Target, a putative transcriptional regulator from Roseobacteraceae: MSGDTTTDLRSDFIERMGLIAQGEGMPRSAGRMLALLIWDGEPIAFADLAATLQISRGNVSTSARLLEERGLVRRVSRPAERQDFFQIAPNAFLSMLNGTRVRIENAMGEIEKVLETLPAREQGPRTRLTEYAEFYRAIADGLQTAVDRLQSPGR

Starting binder: SKEREALIADLRFLRFQLKMIRELLKIGLILHEEEAAESGESGTESAKRRRREFKEAIRDVEDAEDAVSDMIDALKS

Predicted starting complex, target first:
Amino acid sequence: MSGDTTTDLRSDFIERMGLIAQGEGMPRSAGRMLALLIWDGEPIAFADLAATLQISRGNVSTSARLLEERGLVRRVSRPAERQDFFQIAPNAFLSMLNGTRVRIENAMGEIEKVLETLPAREQGPRTRLTEYAEFYRAIADGLQTAVDRLQSPGR
Amino acid sequence: SKEREALIADLRFLRFQLKMIRELLKIGLILHEEEAAESGESGTESAKRRRREFKEAIRDVEDAEDAVSDMIDALKS
């Protein structure tokens, strides 16, 4: 890929992830920051995040906190540096898969709690919720299978 | 309820993660095809198999996105 095409892909990925984040109720800046850190792969200083993404320092701080809480980004301190650096968390792809699986399992657990409180005669809601639990189990299995395919050692 | 709203918010974050994974897979496919073309390997069985695996993973994630959307809709109704 030429340098111009790679630069266009990077910018497109950053902006697309910003819009996706916004559509899910997250700050657009958080999606853009995550995309930049994924693409560049190396630690980026707080001030460089603000400058590169052209966002306020407050937005950097808020976005970094959100991403850290979700395990996607980690803060890195360097000797002799006054400011923090941020990078994609180690094994971020596997962390995203595991976090997704845990959230799916939590959602299934909440569905199962509701099922425990439904009277047996409430067949419609019981059937619907059981179907959703089965779909989530299949989703978790499918995600694991996809990762395994991409990580297969010799093919 | 407050518990239901929290569950919907968690499911929206899950859907965000699924969309991110899908976008990363799409980029991975583009880069794979460009690398294979540059090395003259686009027609090899190994390259074709890798391409199919990317496409299958993308479809699996899209299906997961749809299922999460259905669950959110059911919880809102």
């Amino acid at each position: 890929m030429s340098g111009d095409t790679t630069t266009d892909l990077r910018s497109d990925f950053i902006e697309r992830m910003g819009l996706i984040a916004q559509g899910e109720g997250m700050p657009r800046s958080a999606g853009r920051m995550l995309a930049l850190l994924i693409w560049d792969g190396e630690p980026i200083a707080f001030a460089d995040l603000a400058a590169t993404l052209q966002i306020s320092r407050g937005n950097v701080s808020t976005s970094a906190r959100l991403l850290e809480e979700r395990g996607l980004v980690r803060r890195v301190s360097r000797p002799a540096e006054r400011q923090d650096f941020f990078q994609i968390a180690p094994n971020a792809f596997l962390s995203m898969l595991n976090g997704t699986r845990v959230r799916i399992e939590n959602a299934m657990g909440e569905i199962e709690k509701v099922l425990e409180t439904l009277p047996a005669r409430e067949q419609g809601p019981r059937t619907r919720l059981t179907e959703y639990a089965e779909f989530y189990r299949a989703i978790a299995d499918g995600l694991q299978t996809a990762v395994d395919r991409l990580q297969s050692p010799g093919r | 309820s407050k518990e239901r709203e929290a569950l919907i918010a968690d499911l929206r974050f899950l859907r965000f993660q699924l969309k991110m994974i899908r976008e990363l897979l799409k980029i991975g496919l583009i880069l794979h095809e460009e690398e294979a073309a540059e090395s003259g390997e686009s027609g090899t069985e190994s390259a074709k198999r890798r391409r199919r695996e990317f496409k299958e993973a993308i479809r699996d994630v899209e299906d997961a996105e749809d299922a999460v959307s259905d669950m959110i809709d059911a919880l809102k109704s």

All structures and binding outcomes here are computed predictions, and none has been measured in an experiment.

## Design 1

Does R12->K + F13->L + F16->W + E38->G enhance binding over the baseline, initially the starting binder?

Result: No, predicted binding falls sharply. In the binder's first helix, K12 loses arginine's salt bridge to target E24 and hydrogen bond to the target's G23 backbone. L13 gives up target M26 and R70, while W16 reaches R70 but leaves M17 and L34, suggesting a poorer fit among these nonpolar side chains. G38 drops a hydrogen bond to target M1.

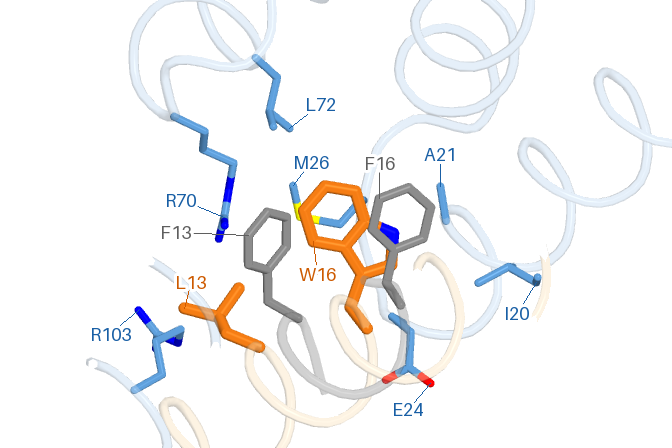
F16->W and F13->L near target I20, M26 and R70, with old side chains gray, new ones orange and target residues blue. Each close-up shows one of several predicted models, with close polar atoms joined by dashes; the discussion ignores those that don't recur across predictions.

## Design 2

How does F13->W + R15->E + F16->Y + R22->L stack up against the baseline?

Result: Behind it in predicted binding. Binder R15 pairs with target E24, whereas E15 puts a negative charge beside it, which probably repels. The larger rings also lose contacts: W13 with target R103, and Y16 with target L34. L22 makes no lasting contact.

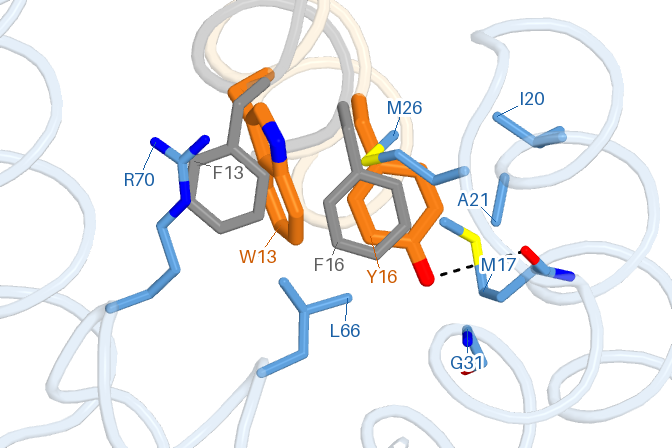
F16->Y and F13->W with target M17, I20, M26 and R70.

## Design 3

Is F16->K + F54->R a help, a hindrance or neither?

Result: A large predicted hindrance, and the binder cannot be placed reliably. In the baseline, binder F16 nestles among target M17, I20, A21, M26 and L34, and F54, in the second helix, rests on target L150. Putting charges against these greasy surfaces is likely costly.

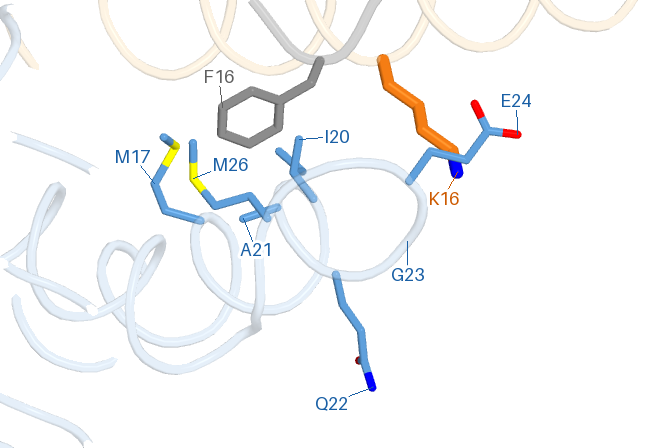
F16->K with target M17, I20, A21 and M26.

## Design 4

Does E3->A + D60->E do anything to binding?

Result: Yes, it is predicted to strengthen it, and this becomes the baseline. Binder position 3 has no stable contact either way, and E60 only grazes target G142 and R149, where D60 formed a salt bridge to R149. Elsewhere, binder Q17 gains target M96 and binder M20 gains target I38, but the substituted residues' own contacts do not explain the improvement.

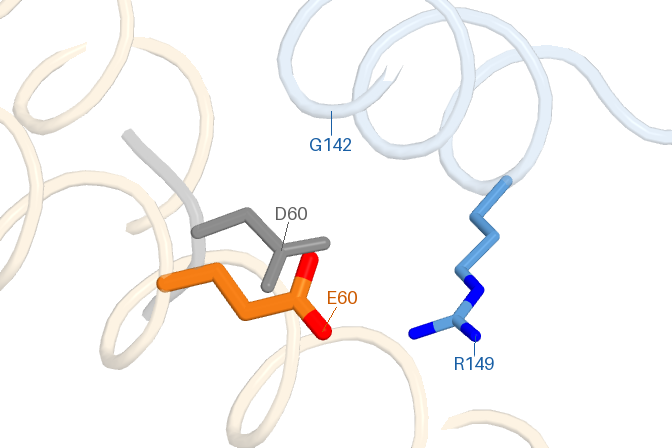
D60->E with target G142 and R149.

## Design 5

Does L7->Q + A64->L + A67->L + M71->L outperform the baseline?

Result: Yes, it is predicted to bind better, and all four substitutions carry forward. The binder shifts, and its L31 meets target L9. Yet none of the new side chains holds a steady contact, and the old ones with target A107, F135, Y132 and Y136 disappear. Leucine may stabilize the binder's second helix, but the contacts leave the gain unexplained.

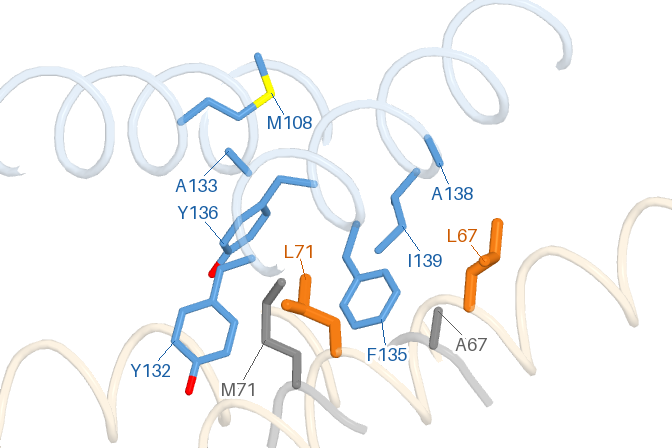
M71->L and A67->L with target Y132, F135, Y136 and I139.

## Design 6

Does L11->Q + R12->K + R22->M + D70->V enhance binding?

Result: No, it reduces predicted binding. Binder R12 forms a salt bridge with target E24 and hydrogen bonds to the backbone of G23 and E24, while K12 merely brushes E24. Lysine keeps the charge but lacks arginine's broad fan of hydrogen-bond donors, a plausible cause. The other substituted positions have little or no target contact.

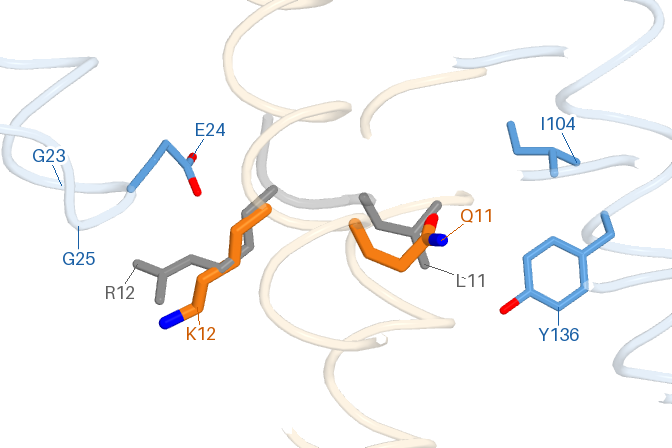
R12->K and L11->Q with target G23, E24 and Y136.

## Design 7

How does Q17->L + M20->G + E35->D + L67->A compare with the baseline?

Result: Ahead of it in predicted binding, so it becomes the baseline. Binder L17 extends glutamine's contact with target M96 to L72 and F93, a nonpolar patch that should suit leucine. G20 surrenders most of methionine's packing, perhaps letting neighbors settle closer: binder F16 now reaches target G31, and binder D10 pairs with target R70. D35 and A67 make little or no contact. No single substitution can be credited.

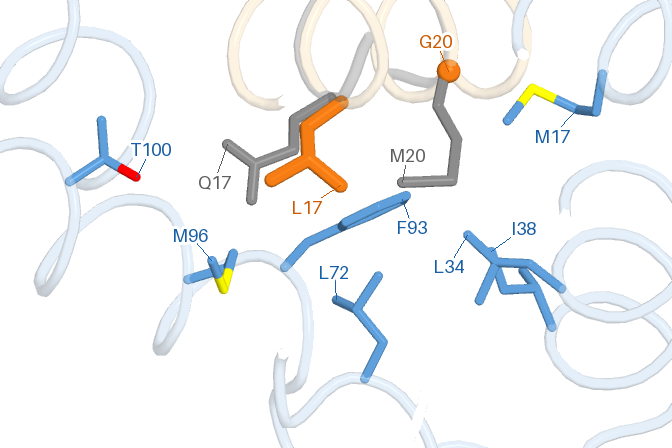
M20->G and Q17->L with target M17, L72, F93 and M96.

## Design 8

What is the verdict on Q7->V + F13->Y?

Result: A predicted hindrance. Binder position 7 stays at the fringe of the interface. Y13 keeps phenylalanine's contacts with target M26, R70 and M96 but loses L72, so the added hydroxyl may fit this largely nonpolar spot poorly.

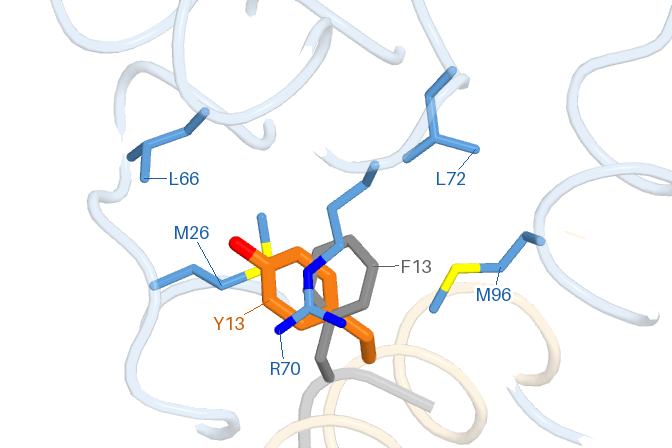
F13->Y with target M26, R70, L72 and M96.

## Design 9

Does L14->Q + F16->E + R50->H + E53->D affect binding at all?

Result: Yes, predicted binding weakens greatly, with no dependable placement of the binder. Binder L14, which lies against target T100 and L143, turns polar. Glutamate replaces the F16 ring in a hydrophobic site bordered by target E24, likely adding repulsion to lost packing. Binder R50 and E53 have more peripheral baseline contacts, near the target's C-terminus.

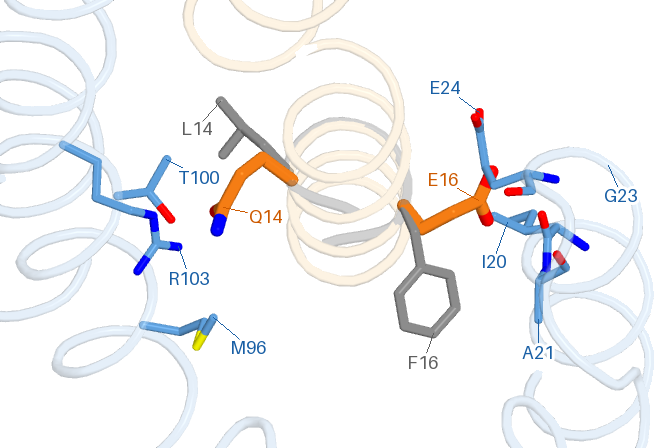
F16->E and L14->Q, overlaid on the baseline's pose, with target I20, A21, E24 and T100.

## Design 10

Does L14->F + R15->K beat the baseline?

Result: No, it underperforms in the prediction. Binder F14 still meets target T100 and L143, and K15 retains the salt bridge to target E24, although binder K19 loses its own. That loss or the ring's bulk could matter, but such similar contacts offer no clear explanation.

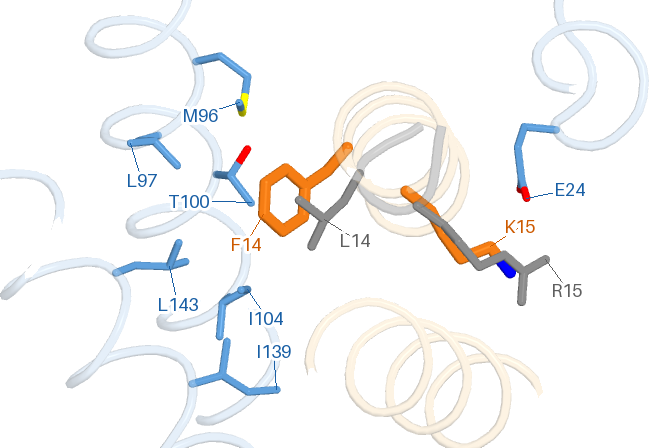
L14->F and R15->K with target E24, T100 and L143.

## Design 11

Does L17->Q + E60->D + L64->A + L71->M improve binding?

Result: No, restoring these starting residues greatly reduces predicted binding. Binder Q17 keeps target M96 but loses L72 and F93. In the baseline, binder L64 now covers target I139, G142 and L143, whereas A64 reaches only I139. Contacts at binder positions 60 and 71 change little, pointing to lost nonpolar packing at 17 and 64.

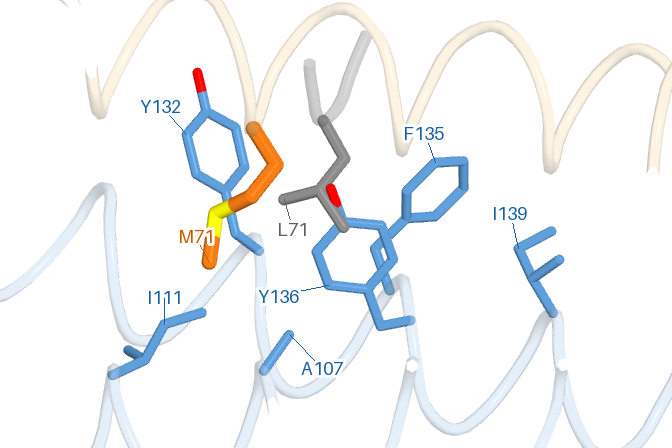
L71->M with target F135, Y136 and I139.

## Design 12

How does F16->R + I21->W measure up to the baseline?

Result: Far behind it in predicted binding, with the binder's position left uncertain. Arginine again brings charge to the hydrophobic site of binder F16. Tryptophan may also be too large for the space binder I21 fills among target F93, L97 and L150.

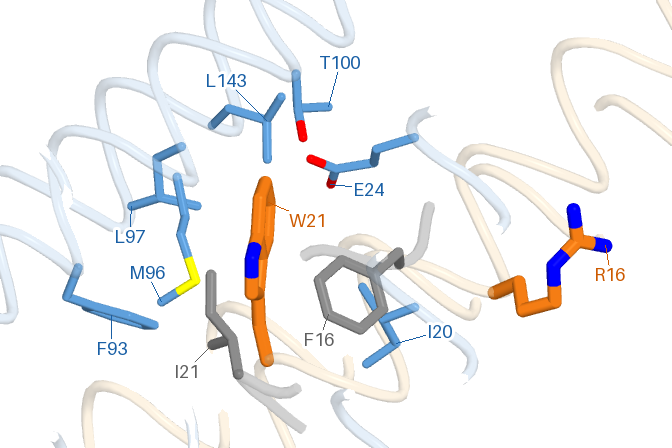
I21->W and F16->R with target I20, E24, F93 and L97.

## Design 13

Does D10->Y + L64->Y help, hinder or neither?

Result: It is predicted to hinder. Binder Y10 trades the salt bridge with target R70 for packing on M96, T100 and R103 and a hydrogen bond to T100. Y64 keeps target G142 but loses I139 and L143. The new contacts apparently do not repay those losses.

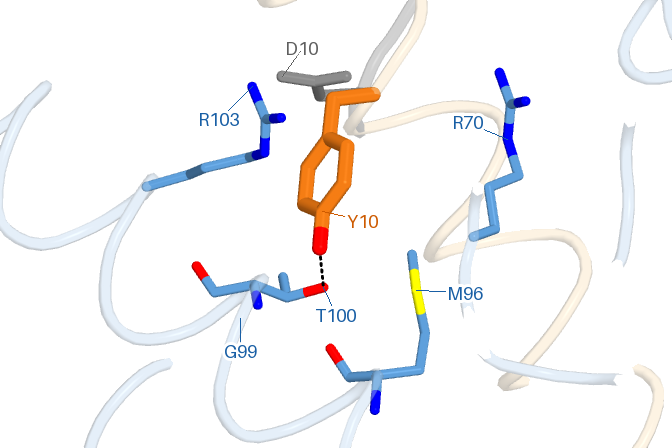
D10->Y with target R70, M96, T100 and R103.

## Design 14

Does I21->A + E45->P + D63->N + A67->Q change binding?

Result: Yes, it weakens predicted binding. Binder A21 still touches target F93 but falls short of L97 and L150, probably leaving a gap. The other positions have marginal target contact at most, though proline at 45 could disturb the binder's second helix.

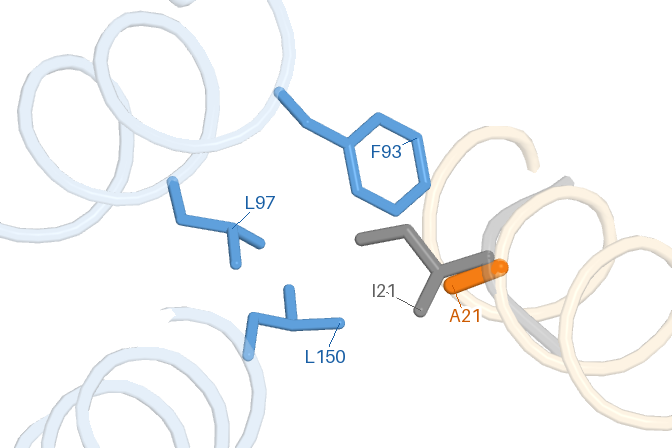
I21->A with target F93, L97 and L150.

## Design 15

Does L17->Y + L71->A outperform the baseline?

Result: No, it is predicted to bind far worse. Binder Y17 keeps target L72 and F93 but loses M96, A71 no longer rests on target Y136, and the binder shifts. An oversized ring at one site and too little side chain at the other may both contribute.

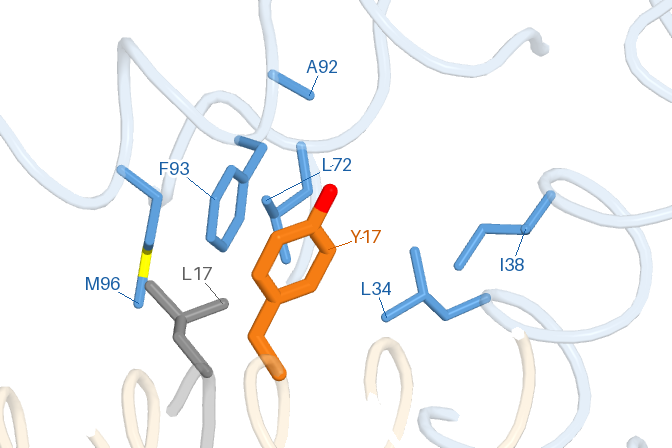
L17->Y with target L72, F93 and M96.

## Design 16

Does Q7->M + R12->W + F16->V + A67->G enhance binding?

Result: No, predicted binding drops steeply and the binder moves. Its V16 loses target M17, A21, G31 and L34, suggesting that a nonpolar residue here also needs reach. W12 forfeits arginine's salt bridge and hydrogen bonds around target G23 and E24. M7 gains packing on target A107, while G67 may loosen the binder's second helix.

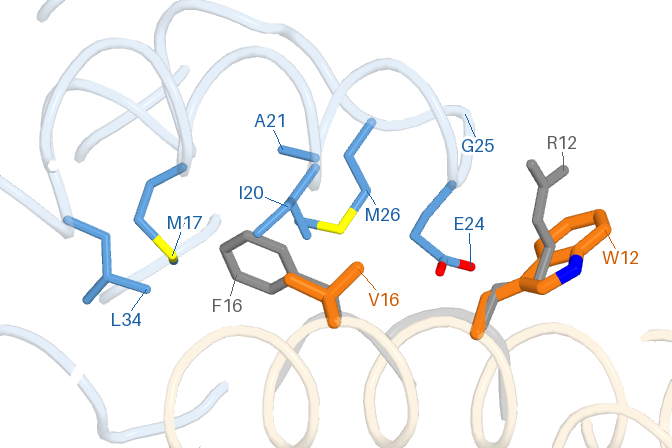
F16->V and R12->W with target M17, A21, E24 and L34.

## Design 17

How does L17->V + E53->W stack up against the baseline?

Result: Roughly level in predicted binding, so the baseline stays. Binder V17 retains target F93 and M96 without L72, and W53 packs against target R149 in place of a backbone hydrogen bond. A smaller aliphatic residue seems tolerated at 17, although the substitutions could offset each other.

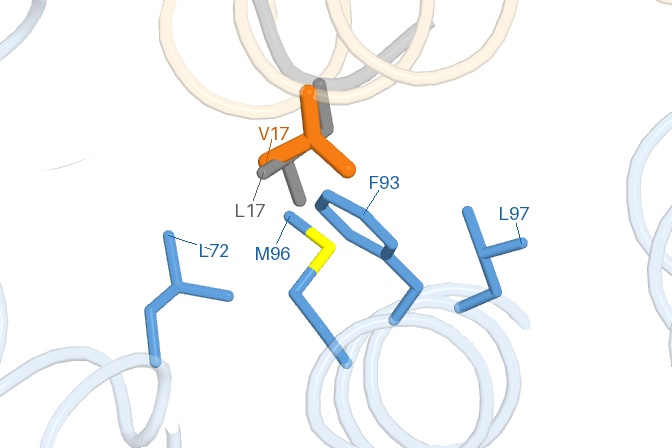
L17->V with target L72, F93 and M96.

## What the target favors

Design 7 is the overall best, with a confidently modelled interface and far better predicted binding than the start. It carries E3->A + L7->Q + Q17->L + M20->G + E35->D + D60->E + A64->L + M71->L.

Final binder: SKAREAQIADLRFLRFLLKGIRELLKIGLILHEEDAAESGESGTESAKRRRREFKEAIREVEDLEDAVSDLIDALKS

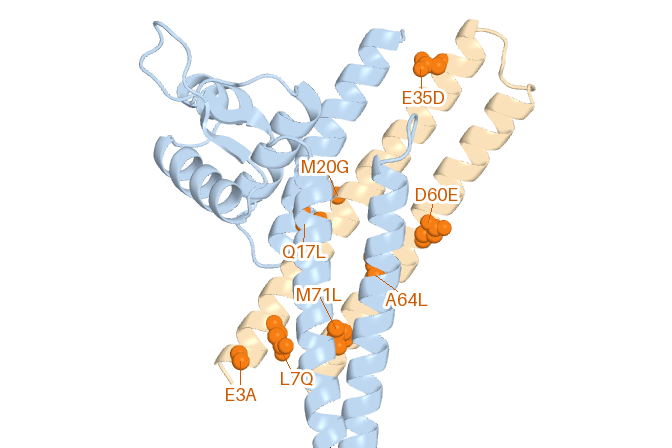
The final complex, with the target pale blue, the binder pale orange and side chains that differ from the start as orange spheres.

Because substitutions always come in groups, preferences at individual positions are inferences. The predictions favor a well-fitted hydrophobic face on the binder's first helix. Binder F16 is central, filling the site formed by target M17, I20, A21, M26, G31 and L34. Every design replacing it fares worse, and those with a charge there lack a reliable pose. Phenylalanine is also favored at binder position 13, leucine at 14, leucine or valine at 17 against target F93 and M96, and isoleucine at 21.

Around that face, the predictions favor complementary charges: binder R12, R15 and K19 around target E24, with arginine specifically at 12, and binder D10 opposite target R70. On the second helix, they favor binder L64 against target I139 and L143, and L71 against target Y136.

They argue against charges in the hydrophobic sites, an acidic residue facing target E24, larger rings at binder positions 13, 14, 16, 17, 21 and 64, and shrinking positions 16, 21, 64 or 71.